User: The target is a helix-turn-helix domain-containing protein from Bacillales.

Target sequence: MKKNKNLLDMTASLLKEGSPDLRESLEGLSPVYAKIIFARRIQCGYTQEQLASKAKTGLKTISRAEGGFDNLSTATYDKIFNALNLSIKDIAEAMIQLQANNDELAATSR

Starting nanobody sequence: DVQLVESGGGLVQAGGSLRLSCAASGFTFSNYAMYWGRQAPGKGREWVSFISINGAHTAYASSVKGRFTISRDNAKNTLYLQMNNLKPEDTALYYCAKLNIFGLGSLDSWGQGTQVTVSS

Predicted structure:
């Protein structure tokens, strides 16, 4: 019997981008925001360049945000979250889902 | 409250076609990626197809790729699944789902489903 597939992994493969390593550390907000931004961008159907244009920021800024860099301002994150149409509630729910997903992967992936 | 109502199922002969619809309400449909799943009798749920918010990106399970086409109409709050060249192994309850950012199946919102039965 095949293991249940993670829809995030399947979504990422469509864009020929690597899947986020959901077993990596979630220590700090930058890595958490990185995973949220990446997953949401893929679900929107945006390339990084399209997201940068919509957020009125540079491609390098999007790449850093999705890479989990800790040198971005809250104003920069606000622009990105606005472009992704994410409310504070959406972000909070995503954090809860990310933790639950990490627990499931740790229990079942090998 | 999220409501997802599937329709368009039925009995069809192998090789036939069906078009499923999913009417969405209680949330901003155009703000969520969507997917179809199915559950055959005595089996677990499996994902079938995914579509991004803007429709630019789709994905299909290998068992249905080339036969099924997912689409959406954000103006009508409706998700579709065109199923062609149906096989008996496609027999299942088909449901649509609102994908959470880190969709885990059990955390997603699902419809009640529409039955598809493919006779040989």
């Amino acid at each position: 019997m095949k293991k249940n597939k993670n829809l995030l992994d399947m979504t990422a493969s469509l864009l020929k981008e690597g899947s986020p390593d959901l077993r990596e550390s979630l220590e700090g907000l930058s890595p958490v925001y990185a995973k949220i931004i990446f997953a949401r961008r893929i679900q929107c159907g945006y390339t990084q360049e399209q997201l940068a244009s919509k957020a009125k920021t540079g491609l390098k800024t999007i790449s850093r945000a999705e890479g989990g860099f800790d040198n971005l301002s809250t104003a920069t994150y606000d622009k990105i979250f606005n472009a992704l149409n994410l409310s504070i509630k959406d972000i909070a729910e995503a954090m809860i889902q990310l933790q639950a997903n990490n627990d499931e992967l740790a229990a079942t992936s090998r | 409250d999220v409501q997802l109502v599937e329709s368009g199922g039925g009995l069809v002969q192998a090789g036939g076609s069906l078009r499923l619809s999913c009417a969405a309400s209680g949330f901003t449909f155009s703000n969520y990626a969507m997917y179809w799943g199915r559950q055959a009798p005595g089996k677990g749920r499996e994902w079938v197809s995914f579509i991004s918010i803007n429709g630019a990106h789709t994905a299909y399970a290998s068992s249905v790729k080339g036969r099924f086409t997912i689409s959406r109409d954000n103006a009508k709050n409706t998700l579709y699944l065109q199923m062609n060249n149906l096989k008996p192994e496609d027999t299942a309850l088909y449901y649509c789902a609102k994908l959470n950012i880190f969709g885990l199946g059990s955390l997603d919102s699902w419809g009640q489903g529409t039955q598809v039965t493919v006779s040989s």

Advisor: Every structure and binding outcome here is a prediction, with no measurement behind it.

User: What do the binder mutations Ala33Leu, Leu99Thr and Ile101His do in round 1?

Advisor: The variant scores below the starting design, which remains the template. Leu33 meets target Gln43 as alanine does, but the smaller Thr99 no longer reaches that residue. His101 gives up isoleucine's packing against target Leu86 and Ala94, a nonpolar patch that may suit histidine poorly. The binder also shifts, and its Asn31 loses hydrogen bonds to target Arg40 and Asn85.

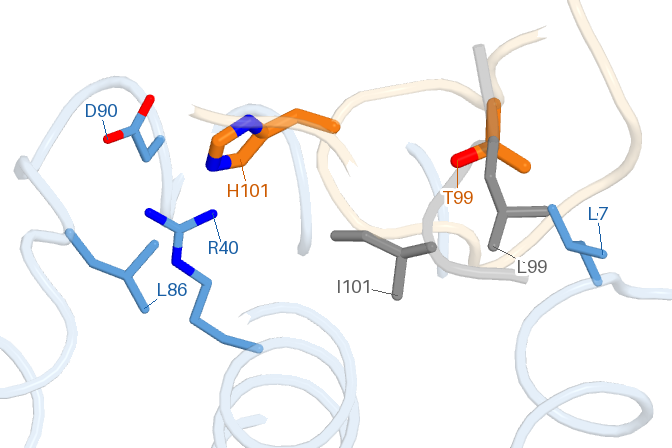
Ile101His and Leu99Thr near target Leu7, Arg40 and Leu86, with the old binder overlaid on the new pose, old side chains gray, new ones orange and target residues blue. The close-ups each come from a single predicted structure, whose polar contacts are dashed; the description keeps to bonds found in a majority of the models.

User: Round 2 brings Ile53Val, His57Tyr and Leu99Glu. What happens?

Advisor: Predicted binding is weaker than the template's. Val53 keeps its backbone hydrogen bond with target Gln43 but loses the packing there, and the binder moves. Yet Tyr57 adds hydrogen bonds to the backbone of target Tyr46 and Thr47, and Glu99 adds one to Gln43. The contacts alone do not explain the decline, though partly burying glutamate's charge could be costly.

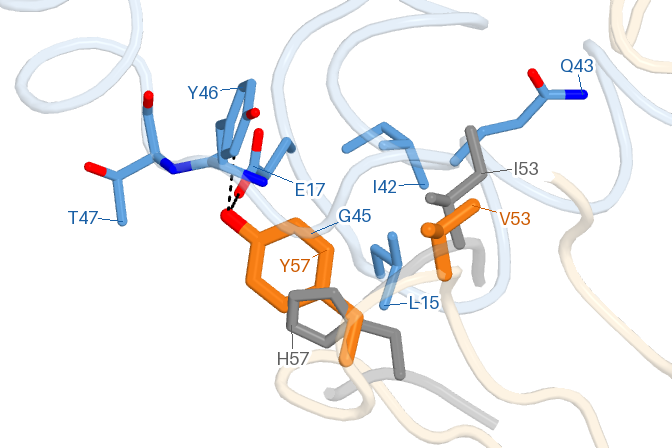
His57Tyr and Ile53Val with target Leu15, Gln43, Tyr46 and Thr47.

User: And Thr58Ser, Leu99Asp and Ile101Leu in round 3?

Advisor: This set scores below the template, with no reliable placement on the target. In the template, Thr58 makes no steady contact, while Leu99 rests against target Leu7 and Ile101 against target Leu86. A charged aspartate beside Leu7 is a plausible liability, but it is not tested alone.

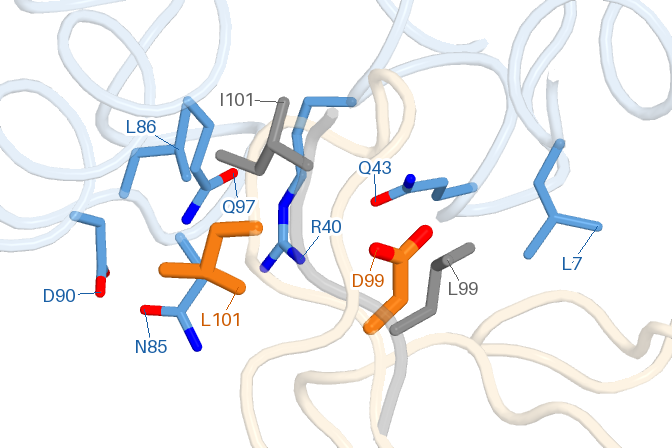
Ile101Leu and Leu99Asp, overlaid on the template's pose, near target Leu7, Gln43 and Leu86.

User: How does round 4 fare with Leu99Ala, Ile101Ser and Phe102Gly?

Advisor: It is predicted to bind more weakly. All three mutations strip nonpolar bulk from the binder's CDR3 loop. Phe102 lies against a broad target surface including Leu8, Ala39 and Leu98, whereas Gly102 only grazes the target. Ala99 loses target Leu7, and Ser101 trades its contacts for a backbone hydrogen bond to target Arg40. In the shifted pose, binder Asn31 loses its hydrogen bonds.

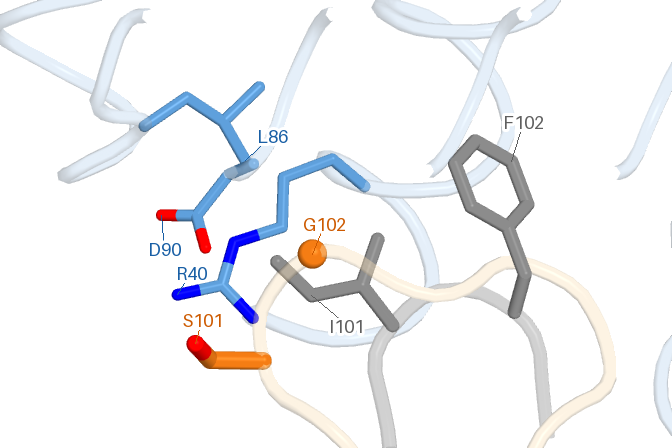
Phe102Gly and Ile101Ser near target Arg40, Leu86 and Asp90, with the old binder overlaid on the new pose.

User: What about Phe50Ser, Phe102Gln and Leu104His in round 5?

Advisor: Predicted binding is far weaker, and the pose is too uncertain to show new contacts. Polar residues replace Phe50, which sits on target Thr11, the widely packed Phe102, and Leu104, which meets target Asn101. Losing so much hydrophobic surface at once probably matters.

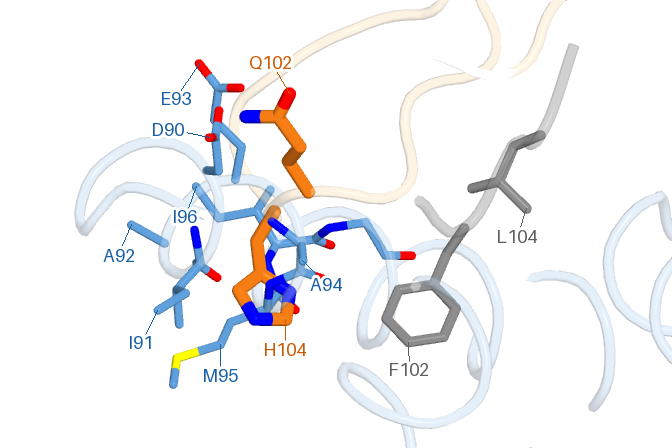
Phe102Gln and Leu104His, overlaid on the template's pose, beside target Asp90 through Gln97.

User: Round 6 combines Phe50Ser, His57Leu and Phe102Val. Where does it land?

Advisor: Far below the template in score, again without a dependable pose. Valine is nonpolar but presumably too small to cover Phe102's surface, and Leu57 replaces a ring lying against target Leu15 and Gly45. Phe50Ser is shared with the previous round, but both rounds also remove Phe102, so the blame cannot be divided.

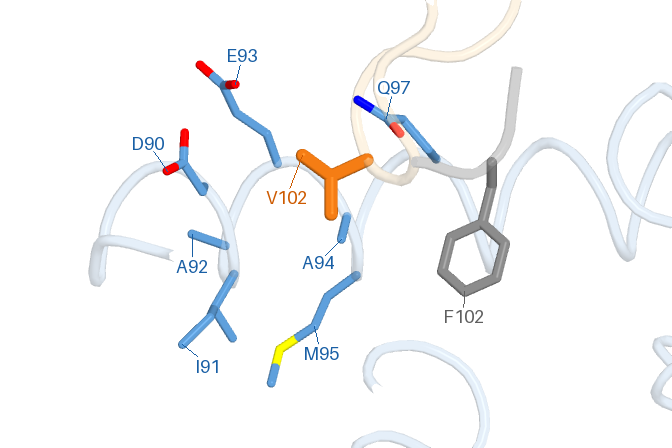
Phe102Val, overlaid on the template's pose, near target Asp90, Ala94 and Gln97.

User: What follows from Tyr35Ile, Ile53Leu and Ala59Met in round 7?

Advisor: The variant is predicted to bind more weakly. Leu53 retains isoleucine's contacts and adds target Arg40, while Met59 meets target Leu14 just as alanine does. The visible loss is at binder position 35, where tyrosine reaches target Leu7 and the shorter isoleucine makes no lasting contact.

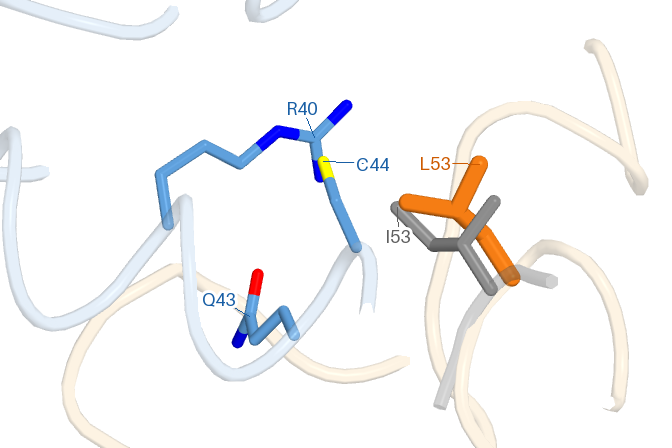
Ile53Leu with target Arg40, Gln43 and Cys44.

User: And round 8, with Asn54Asp, Ala56Val and Asn100Pro?

Advisor: It scores below the template, and its placement is uncertain. The template's Asn54 hydrogen-bonds to the backbone of target Cys44 and Gly45, Ala56 brushes Gly45, and the backbone of Asn100 bonds to target Gln43. Aspartate lacks asparagine's side-chain hydrogen-bond donor, and proline lacks a backbone NH, so either could disrupt this network.

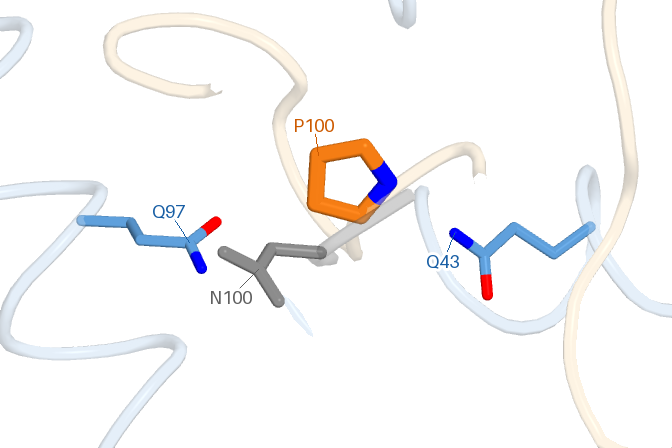
Asn100Pro with target Gln43 and Gln97.

User: Round 9 tries Leu99Ala, Ile101Leu and Phe102Lys. What is the result?

Advisor: Predicted binding is weaker. Lys102 leaves phenylalanine's largely nonpolar site for target Asp90 and Glu93, perhaps drawn by their negative charge. Leu101 moves onto target Arg40, Ala99 loses target Leu7, and the shifted binder gives up its Asn31 hydrogen bonds. The starting design is still the template.

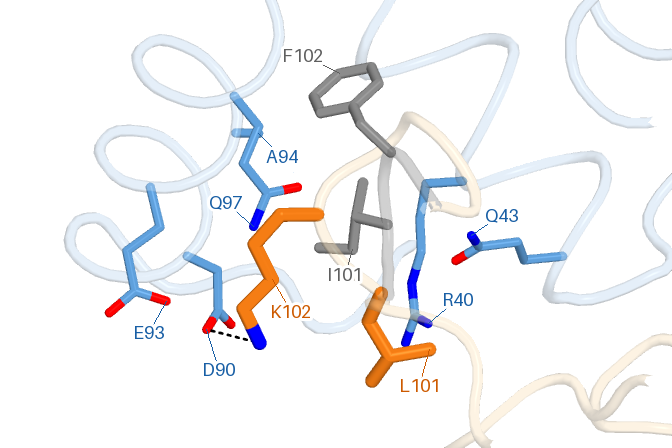
Phe102Lys and Ile101Leu near target Arg40, Asp90 and Glu93, with the old binder overlaid on the new pose.

User: What do Leu99Met, Phe102Gly and Leu104Tyr do in round 10?

Advisor: This variant is predicted to bind more tightly, and all three mutations enter the template. Met99 preserves leucine's packing against target Leu7 and Gln43. Gly102 only skims the surface, but Tyr104 extends beyond leucine's contact with target Asn101 to reach Leu8, Leu22 and Leu98.

Target Leu8 and Leu98 are former partners of Phe102, so the tyrosine ring seems to take over part of its job. That may be why Phe102Gly is tolerated here, whereas round 4 supplies no replacement ring and also shrinks positions 99 and 101. No single mutation can take the credit.

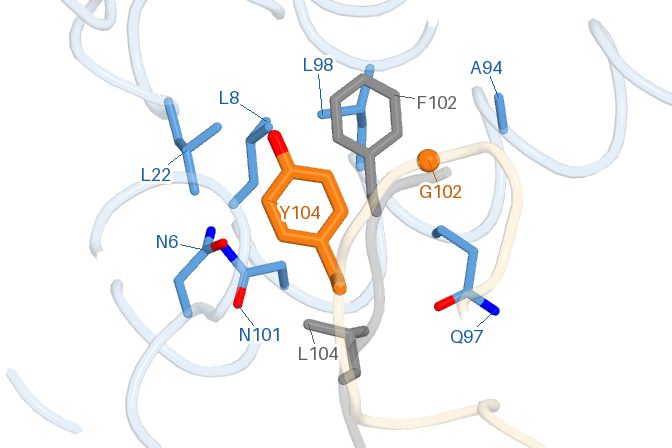
Phe102Gly and Leu104Tyr with target Leu8, Leu22, Leu98 and Asn101.

User: How about Ile101Gly, Gly102Phe and Tyr104Leu in round 11?

Advisor: It scores below the new template. Gly101 keeps the backbone bond to target Gln43 but loses packing against Arg40, Leu86 and Asp90. The restored Phe102 settles partly into that vacated site, while Leu104 holds target Leu8 but lets go of Leu22 and Leu98. The pose shifts and binder Asn31 loses its hydrogen bonds. Where the loop's ring sits may matter as much as having one.

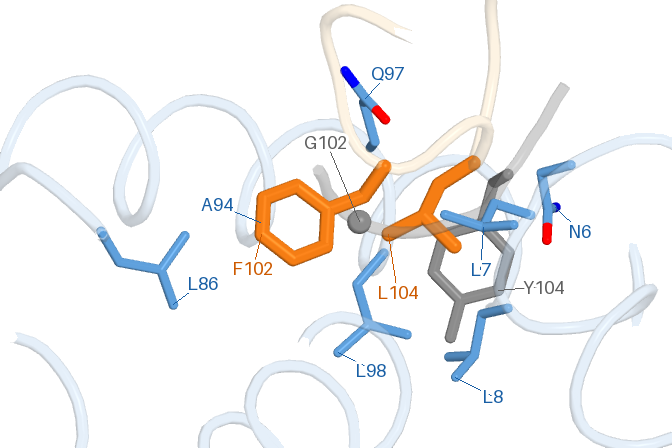
Tyr104Leu and Gly102Phe with target Leu8, Leu86, Ala94 and Leu98.

User: Round 12 introduces Ser52His, His57Tyr and Gly103Ser. What changes?

Advisor: Predicted binding becomes far weaker, with no trustworthy pose. In the template, Ser52 lies just against target Ile42 through Gly45, and Gly103 against target Asn6 through Leu8, so larger residues may not fit. His57Tyr, beside target Leu15, also appears in round 2, but never alone.

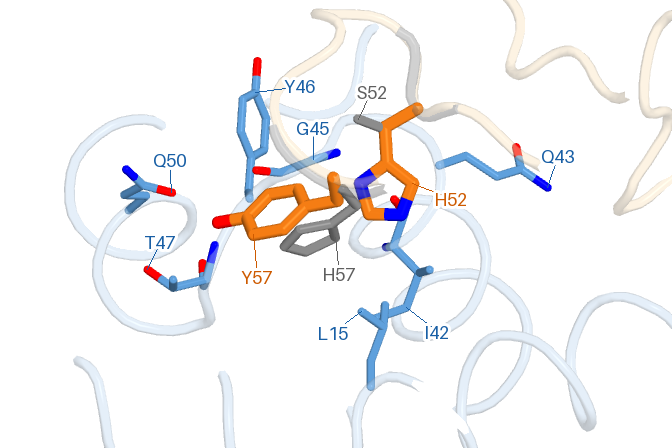
His57Tyr and Ser52His, overlaid on the template's pose, near target Leu15, Ile42, Gln43 and Gly45.

User: And Tyr35Arg, Ile53Thr and Gly103Lys in round 13?

Advisor: The variant scores far below the template and cannot be placed reliably. Binder positions 35 and 103 both border target Leu7, where long, positively charged side chains are probably unwelcome. Thr53 also puts a polar group where isoleucine offers nonpolar packing.

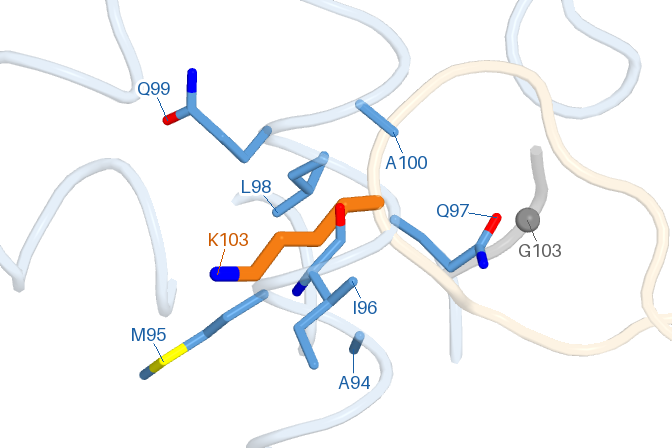
Gly103Lys, overlaid on the template's pose, beside target Ala94 through Ala100.

User: What comes of Ile53Gly, His57Arg and Leu107Ile in round 14?

Advisor: Predicted binding is stronger, and all three mutations carry forward. Arg57 keeps histidine's contacts with target Leu15 and Gly45, adding a salt bridge to Glu17 and a hydrogen bond to the Tyr46 backbone, although it also nears the like charge of target Arg41. Gly53 loses side-chain packing yet retains its backbone bond with target Gln43. Position 107 switches from target Gln97 to Leu7.

As the binder shifts, its Tyr35 gains a hydrogen bond to target Thr11, and its Phe50 and Ala59 reach target Leu15. The salt bridge is an appealing explanation, but this repositioning may contribute too.

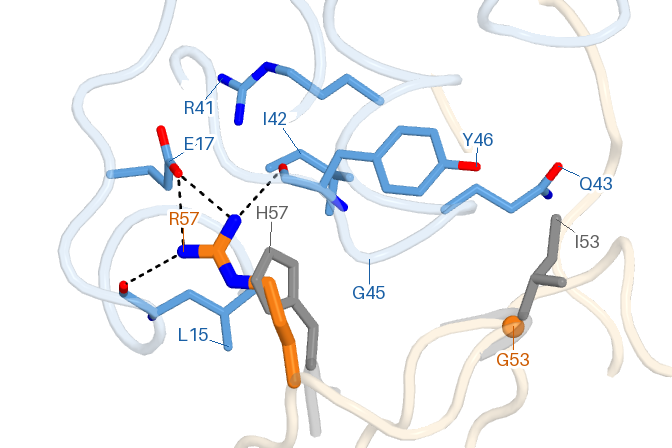
His57Arg and Ile53Gly with target Leu15, Glu17, Arg41, Gln43 and Tyr46.

User: Round 15 makes Tyr35Trp, Phe50Glu and Tyr104His. How does it do?

Advisor: It is predicted to bind far more weakly, and no clear pose emerges. The template's Tyr104 now lies against target Leu8, Lys35, Phe38, Ala39 and Leu98 and hydrogen-bonds to Asp9, a span that histidine may not cover. Trp35 lacks tyrosine's hydroxyl for target Thr11, and Glu50 puts a charge where phenylalanine meets target Leu15. Any of these could hurt.

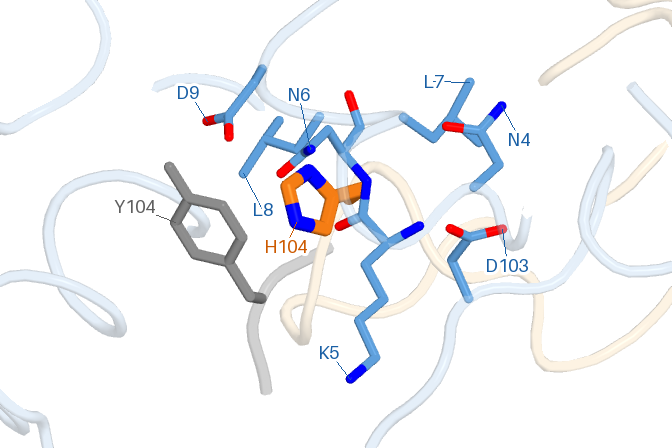
Tyr104His, overlaid on the template's pose, near target Leu7, Leu8 and Asp9.

User: What about Arg57Glu, Asn100Leu and Ile107Gly in round 16?

Advisor: This set scores far below the template. Glu57 loses the salt bridge to target Glu17, which may now repel it, and only brushes Gly45. Gly107 loses target Leu7, while Leu100 keeps the backbone bond to target Gln43 and adds packing against Gln97. The binder shifts, taking its Tyr35 hydrogen bond and Phe50 packing away from target Thr11.

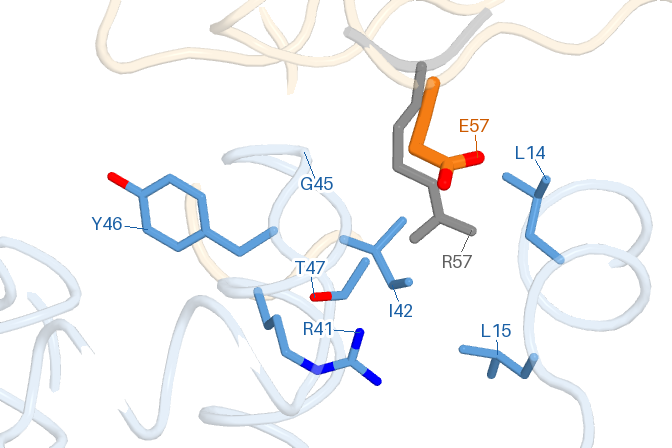
Arg57Glu with target Leu15, Arg41, Gly45 and Tyr46.

User: Which design is best overall?

Advisor: The round 14 design, which scores far above the start and has a confidently predicted interface. It carries Ile53Gly, His57Arg, Leu99Met, Phe102Gly, Leu104Tyr and Leu107Ile.

Final sequence: DVQLVESGGGLVQAGGSLRLSCAASGFTFSNYAMYWGRQAPGKGREWVSFISGNGARTAYASSVKGRFTISRDNAKNTLYLQMNNLKPEDTALYYCAKMNIGGYGSIDSWGQGTQVTVSS

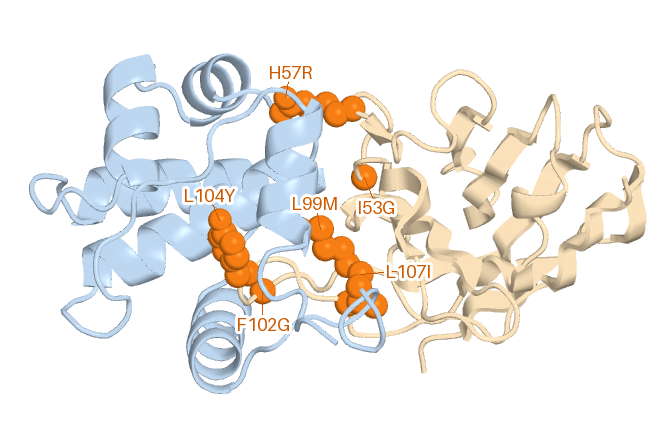
The whole final complex, with the target pale blue, the binder pale orange and side chains that differ from the start as orange spheres.

User: What does this target want from a binder?

Advisor: The predictions favor hydrophobic cover for the target's helical stretch from Leu7 to Leu15, supplied by binder Tyr35, Trp47, Phe50 and Ile107. They also favor a CDR3 aromatic ring reaching target Leu8 and Leu98, best seen with Tyr104 alongside Gly102, and sizeable nonpolar residues at binder positions 99 and 101.

Target Gln43 anchors the binder's backbone at positions 53, 99 and 100, with nearby hydrogen bonds from binder Asn31 to target Arg40 and from binder Asn54 to target Cys44. A long, positive side chain at binder position 57 appears to suit target Glu17.

The predictions disfavor charges at binder positions 35, 50, 99 and 103, glutamate at 57, extra bulk at 52 or 103, and removing the CDR3 ring without a replacement. Because the mutations all come in groups, each of these preferences remains an inference.